# Side-chain swaps in a nanobody against topoisomerase II

Our target was topoisomerase II from Chromatiaceae, possibly a single domain of it.

Target sequence: MQRYYFTLDIPASEYLRYYSGAAARALVKTHDGRTLSLPAVNLRRFVTNAGIRGTFCLTVDDDQRFVSLERQDHATPGVRA

Starting nanobody, numbered sequentially along the chain: QVQLVEYGGGSVQAGGYLRLSCVASGSTSKINEMGWYRQAPGKERELVASIDRGGSTNYADSVKGRFTISRDNAKNTVYLQMNSLKPEDTAVYYCAAIFPGDVALYYWGQGTQVTVSS

Every structure and binding outcome here was a computed prediction, with no experiment behind it.

## D102W and V103M

We began in the binder's CDR3 loop. Asp102 hydrogen-bonded to target Arg25, Gln64 and Phe66, while Val103 sat among target Leu36, Leu38, Leu58, Val60 and Phe66. With tryptophan and methionine in their places, the design ranked far worse. It had no reliable docking, perhaps because of the added bulk, though neither swap could be blamed alone.

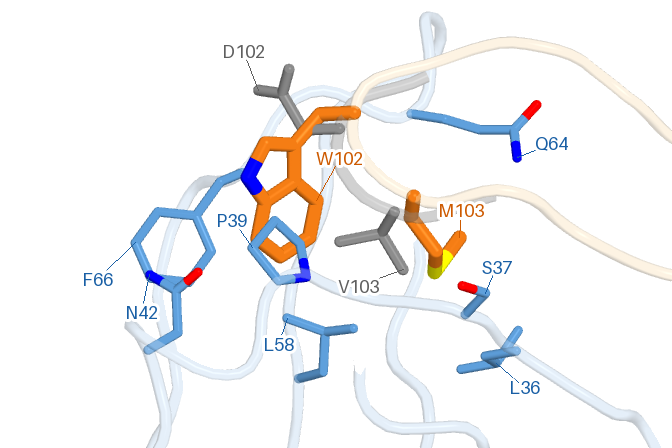
D102W and V103M, with old side chains gray, new ones orange, and target residues including Leu36, Gln64 and Phe66 blue. These views use one predicted model apiece and draw its polar contacts as dashes; the description keeps to bonds found in a majority of the models.

## L105V and Y106M

Further along, binder Leu105 touched target Arg34 and Leu36, and binder Tyr106 rested against Leu27 and Thr35. Swapping them to valine and methionine had a negative predicted effect. The model could not place this design with confidence, so contacts offered no explanation.

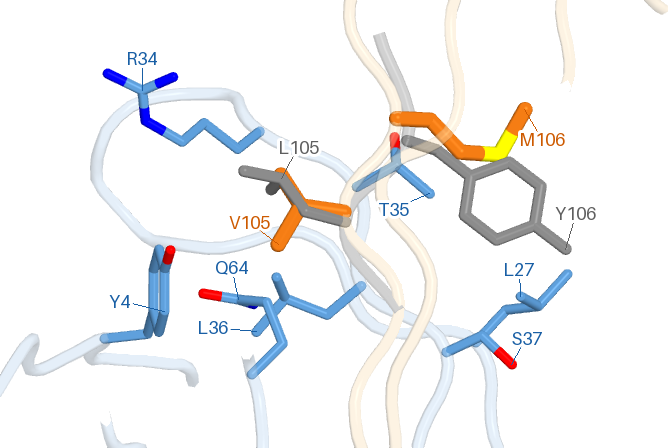
L105V and Y106M beside target Leu27, Arg34, Thr35 and Leu36.

## V103L

What about adding just one carbon to binder Val103, in its hydrophobic pocket? The leucine design was predicted to bind far worse, and found no dependable position on the target. Both residues are nonpolar, so the likely issue was size or shape.

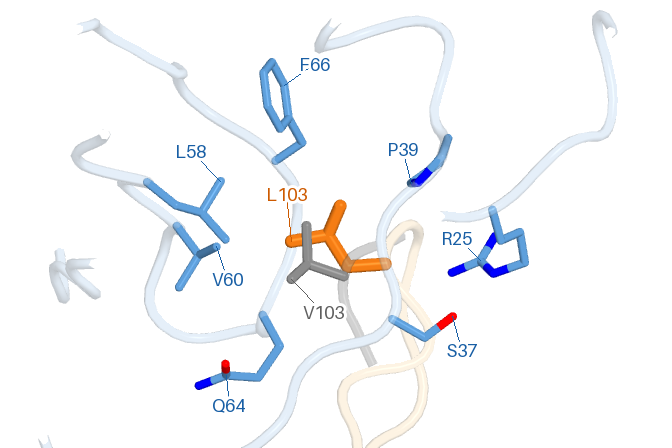
V103L with target Leu58, Val60 and Phe66.

## D102E

Binder Asp102 lay against target Arg65 and Phe66, its side chain hydrogen-bonded to the Phe66 backbone. Lengthening it to glutamate gave a design that ranked better and became the parent sequence.

Glu102 kept the hydrogen bonds and now leaned on target Pro39. Elsewhere, binder Tyr107 gained a hydrogen bond and packing with target Arg34, and Trp108 settled against target Thr35, although Val103 lost touch with target Leu58. The extra reach may have let the loop sit more comfortably while the acid held on.

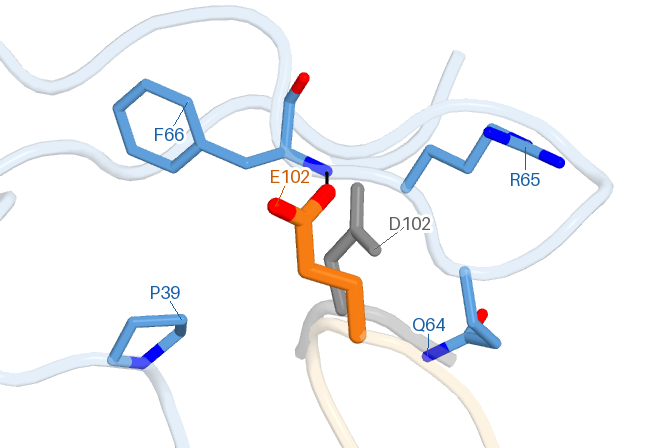
D102E with target Pro39, Gln64, Arg65 and Phe66.

## G101T and V103H

Binder Gly101 only grazed target Arg25 and Gln64, whereas Val103 occupied the pocket. With threonine and histidine there, the design was far less likely to bind, by the model. No convincing complex emerged. A polar ring in the pocket or the loss of glycine's flexibility could each have contributed.

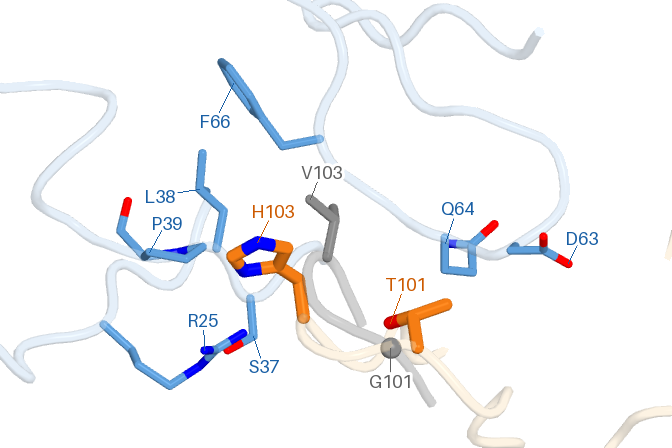
G101T and V103H laid onto the earlier design's pose, near target Arg25, Leu38, Gln64 and Phe66.

## E102Y

Next, tyrosine replaced binder Glu102, which touched target Pro39 and bonded to the Phe66 backbone. The design ranked worse. The ring met target Pro39, Asn42 and Phe66 and hydrogen-bonded to Asn42, and binder Lys30 gained a salt bridge with target Asp63. However, the bonds to the target's Gln64 and Phe66 backbones disappeared, as did binder Tyr107's bond to Arg34. Those were apparently worth more than the new contacts.

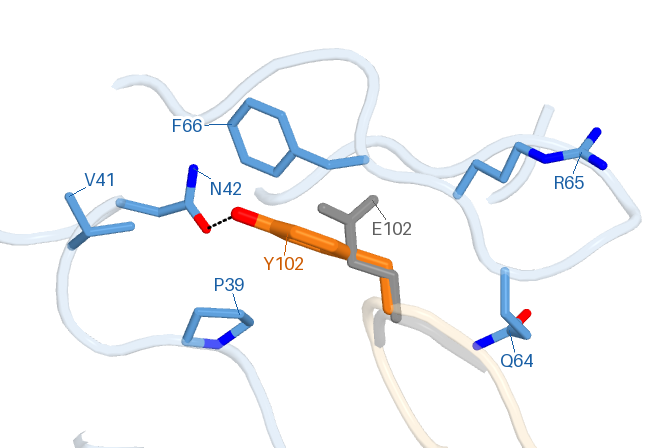
E102Y with target Pro39, Asn42, Gln64 and Phe66.

## E102R and V103M

Here arginine replaced the binder's acid at the target Phe66 backbone, and methionine replaced its pocket valine. The predicted effect was strongly negative, with no trustworthy arrangement to inspect. Arginine cannot accept a hydrogen bond as glutamate does, and methionine is longer than valine, so either swap might have been responsible.

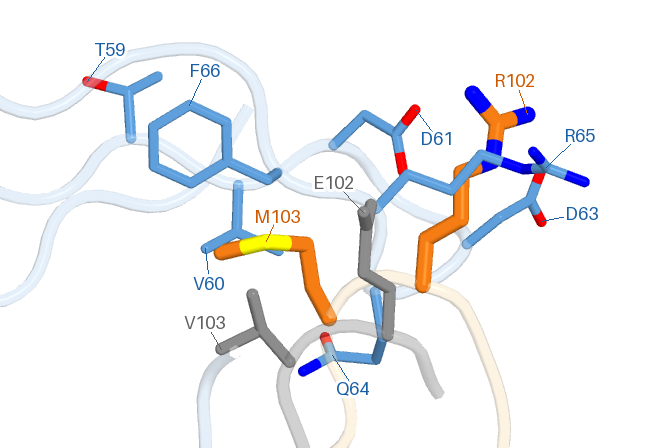
E102R and V103M overlaid on the earlier design's pose, near target Val60, Gln64, Arg65 and Phe66.

## V103W

Binder Val103, now surrounded by target Leu36, Leu38, Val60 and Phe66, was swapped to tryptophan alone. This design ranked far worse and could not be docked reliably. The pocket probably had no room for a double ring.

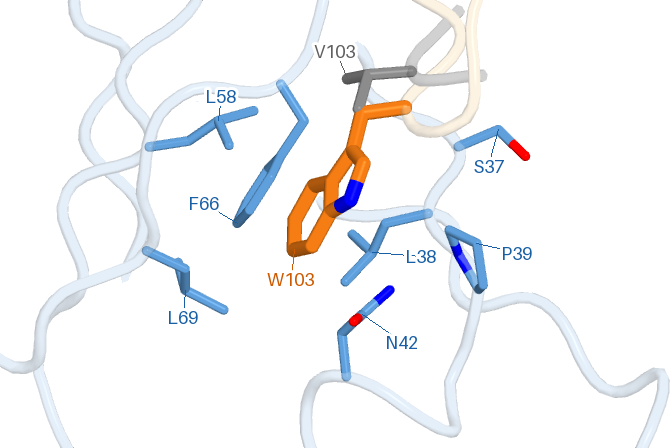
V103W with target Leu38, Leu58, Phe66 and Leu69.

## A104Y

Binder Ala104 paired with target Ser37 through a main-chain hydrogen bond. With tyrosine there, the design was predicted to bind worse. That bond survived, and binder Glu102 and Val103 picked up contacts with target Phe66 and Leu58, respectively, but the ring itself found no steady partner. The contacts did not explain the decline.

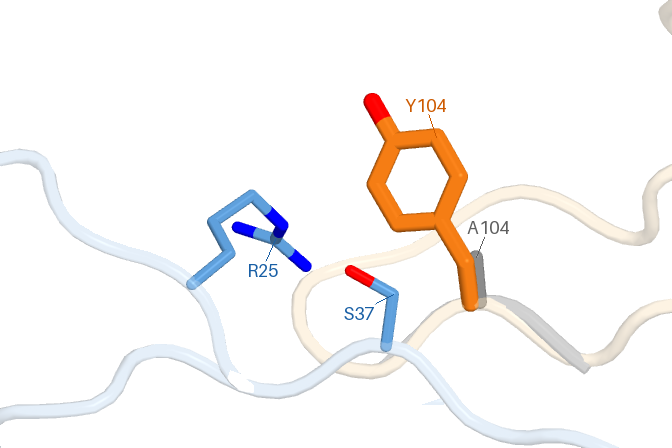
A104Y beside target Arg25 and Ser37.

## Y106E

Binder Tyr106 held target Thr35 in two ways, by backbone pairing and by lying against it. A swap to glutamate made the design far less likely to bind, by the model, and left its placement uncertain. A flexible, charged side chain was presumably a poor substitute for a broad ring over this strand.

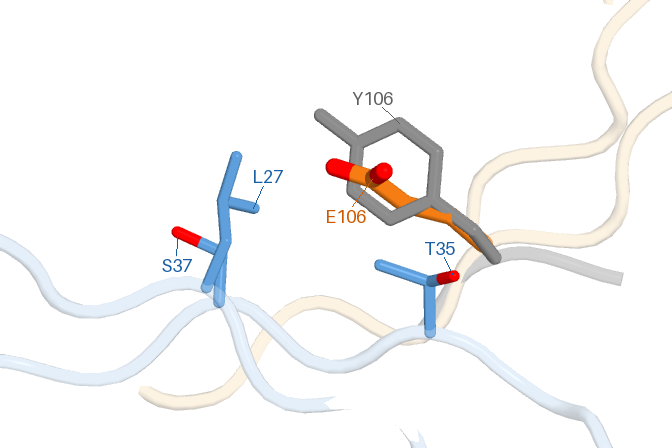
Y106E with target Leu27, Thr35 and Ser37.

## Y106N

The same binder tyrosine over target Thr35 then became asparagine, which is small, polar and neutral. The design ranked far worse, again without a credible complex. So charge alone could not account for both results, and losing the ring seemed the common cause.

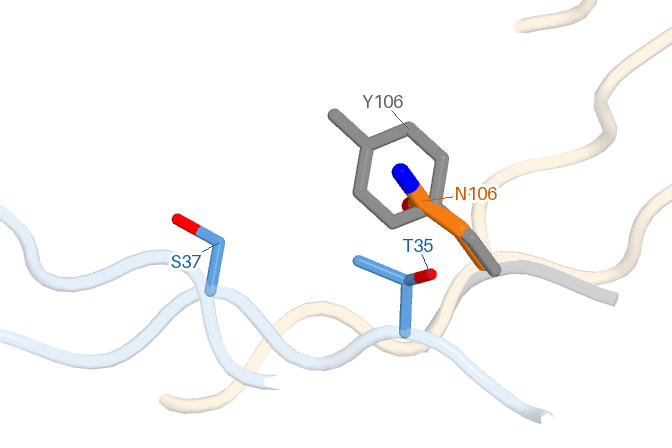
Y106N beside target Thr35 and Ser37.

## E102D and L105I

This design returned binder Glu102, beside target Pro39, to aspartate, and put isoleucine in place of Leu105, which touched target Tyr4, Arg34 and Leu36. The predicted effect was negative. Asp102 resumed its original contacts, while Ile105 traded target Arg34 for Gln64. Undoing the earlier gain may have been enough, so isoleucine's own effect remained unknown.

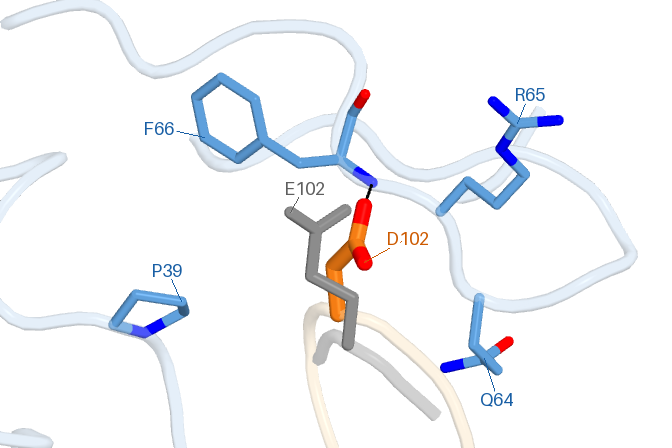
E102D with target Pro39, Gln64, Arg65 and Phe66.

## E102F

Phenylalanine then replaced binder Glu102, the hydrogen-bond partner of the target Phe66 backbone. The design was predicted to bind far worse, and its docking was unresolved. This side chain has neither a carboxylate nor tyrosine's hydroxyl, which suggested that the position needed polar bonding.

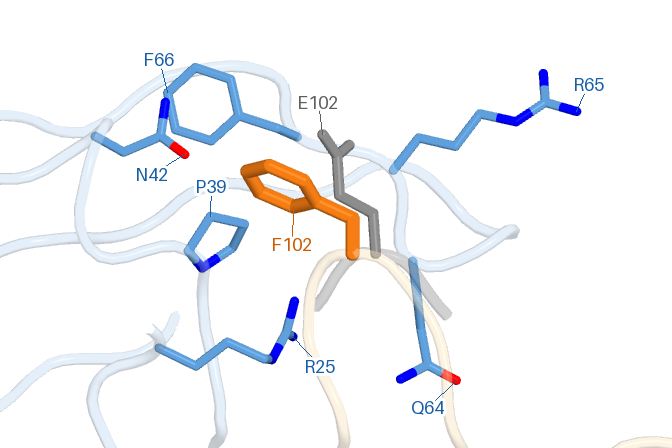
E102F with target Pro39, Asn42, Arg65 and Phe66.

## E102R and V103I

Binder Glu102, against target Pro39, became arginine, and Val103, in the pocket, became isoleucine. The design ranked far worse, with no well-defined complex. Isoleucine keeps valine's branching but adds a carbon, and we could not separate that change from the charge reversal next door.

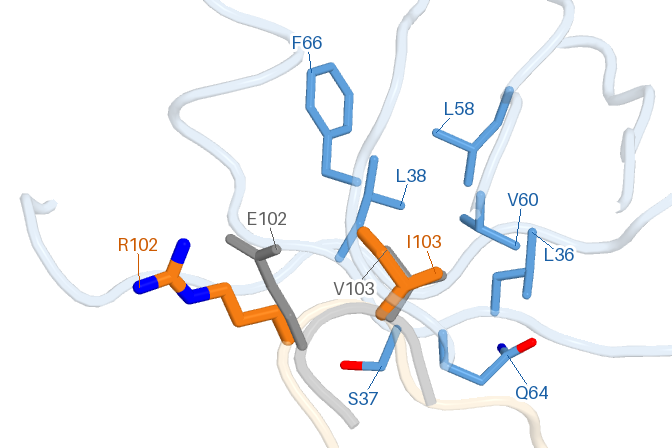
E102R and V103I with target Leu36, Leu38, Val60 and Phe66.

## F99I and P100Y

Earlier in CDR3, binder Phe99 had no lasting contact with the target, and Pro100 only brushed target Gln64. With isoleucine and tyrosine there, the design was predicted to bind far better, and both swaps entered the parent sequence.

Ile99 now rested against Gln64, while Tyr100 still only skimmed it. That modest change hardly explained so large a gain. The pair may have favored the loop's bound shape, but neither swap was tested alone.

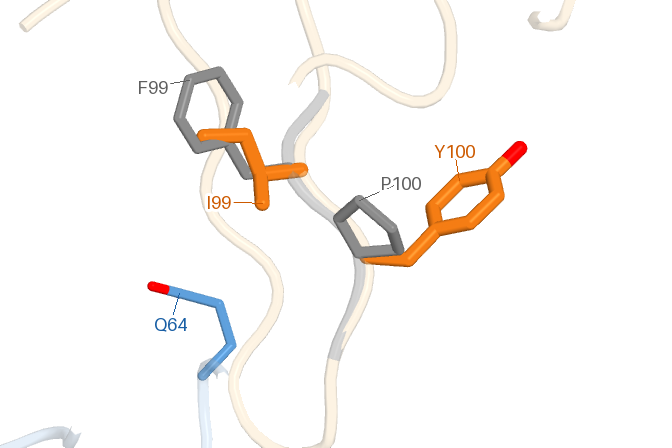
F99I and P100Y beside target Gln64.

## V103H

In this new parent sequence, binder Val103 still contacted target Leu36, Leu38, Val60 and Phe66. Swapping only this residue to histidine had a strongly negative predicted effect.

This time we had a structure to read. His103 reached target Pro39 and Leu58 and added a bond to the Gln64 backbone, but left Leu36. Binder Ile99 lost its contact with Gln64, and Glu102 lost its backbone pairing there. Accommodating the ring apparently displaced its neighbors.

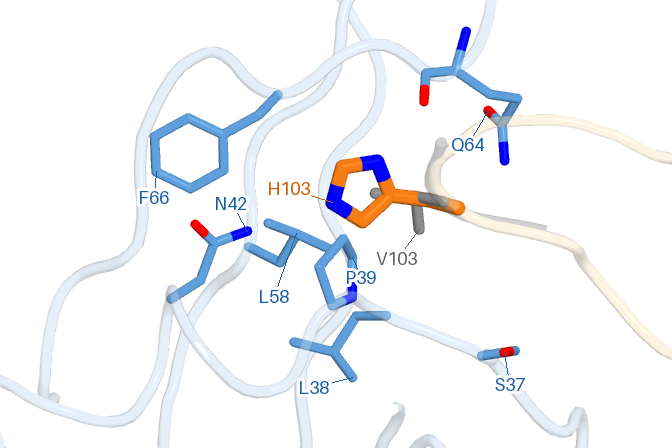
V103H with target Leu38, Pro39, Leu58, Gln64 and Phe66.

## L105V

Binder Leu105, lying against target Tyr4, Arg34 and Leu36, was shortened to valine. The design ranked better and became the parent sequence. Val105 kept Tyr4 and Leu36 but released Arg34, while binder Val103 exchanged target Leu36 for Leu58. Valine favors an extended backbone, which may have suited this stretch alongside the target's strand.

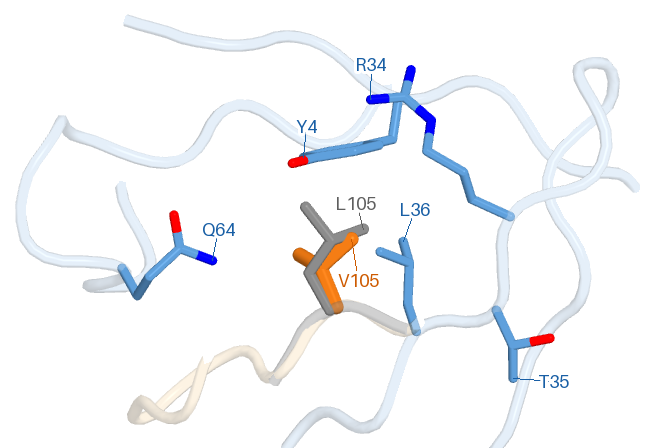
L105V with target Tyr4, Arg34 and Leu36.

## Y107E

Binder Tyr107 leaned on target Arg34 and hydrogen-bonded to it. With glutamate instead, the design ranked about the same, so the parent sequence kept tyrosine. Glu107 stayed against Arg34 and formed a salt bridge, seemingly an even trade, perhaps because pairing charges means giving up some of their contact with water.

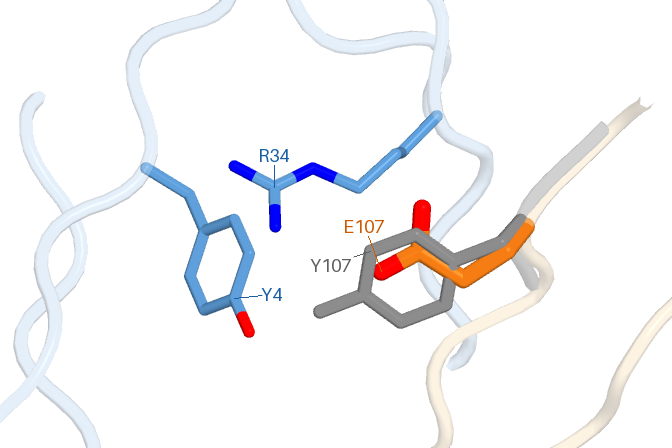
Y107E beside target Tyr4 and Arg34.

## Y106M

Methionine replaced binder Tyr106, which covered target Thr35 and paired with its backbone. The design was less likely to bind, by the model. Met106 preserved the backbone bond but lost the packing, again pointing to a role for the ring. This also suggested that Y106M had been the liability in its earlier pairing with L105V, although the parent sequence differed then.

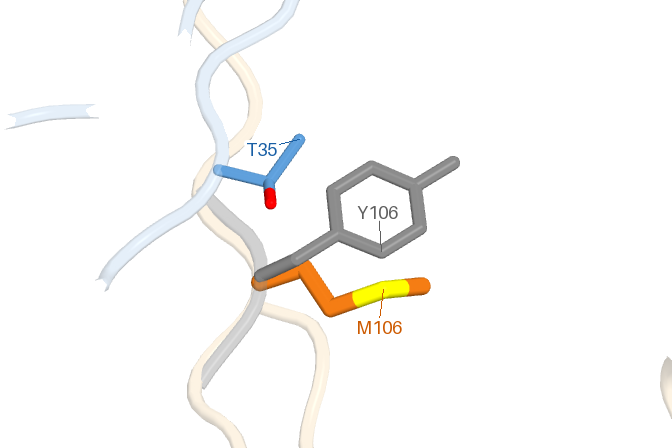
Y106M beside target Thr35.

## F99I, P100Y, D102E and L105V together

The best design overall carried these four swaps. It ranked far better than the starting nanobody, and its interface was predicted with confidence.

Final sequence: QVQLVEYGGGSVQAGGYLRLSCVASGSTSKINEMGWYRQAPGKERELVASIDRGGSTNYADSVKGRFTISRDNAKNTVYLQMNSLKPEDTAVYYCAAIIYGEVAVYYWGQGTQVTVSS

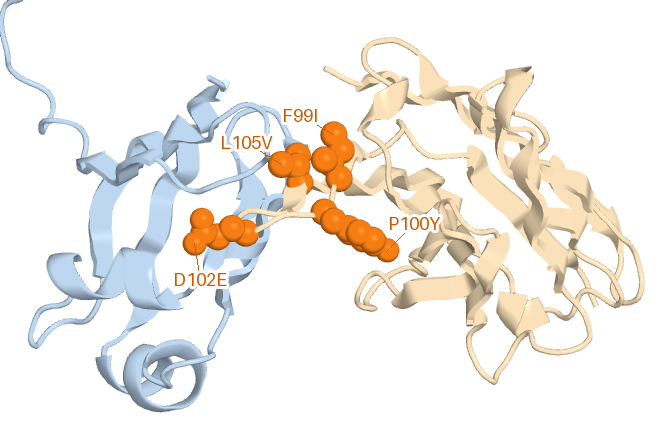
The whole final complex, with the target pale blue, the binder pale orange, and side chains that differ from the start as orange spheres.

## What this target wanted from a binder

The predictions favored a CDR3 held by backbone hydrogen bonds, from binder positions 102 and 103 to target Gln64, from 104 to Ser37, and from 106 to Thr35. Outside that loop, binder Lys30 bonded to the target's Asp62 backbone, and framework Trp108 bonded to target Thr35.

Among binder side chains, they favored glutamate at 102 to reach the target Phe66 backbone, and compact valine at 103 against target Leu58, Val60 and Phe66. Alanine was preferred to tyrosine at 104, valine to leucine at 105, and tyrosine to every alternative tried at 106. At 107, either tyrosine or glutamate served target Arg34. Ile99 and Tyr100 were favored as a pair, despite little direct contact.

The things to avoid, by these predictions, were aromatic residues at 102, anything larger than valine at 103, and loss of the ring at 106. Arginine at 102 and methionine or isoleucine at 103 fared badly too, but appeared only in double swaps.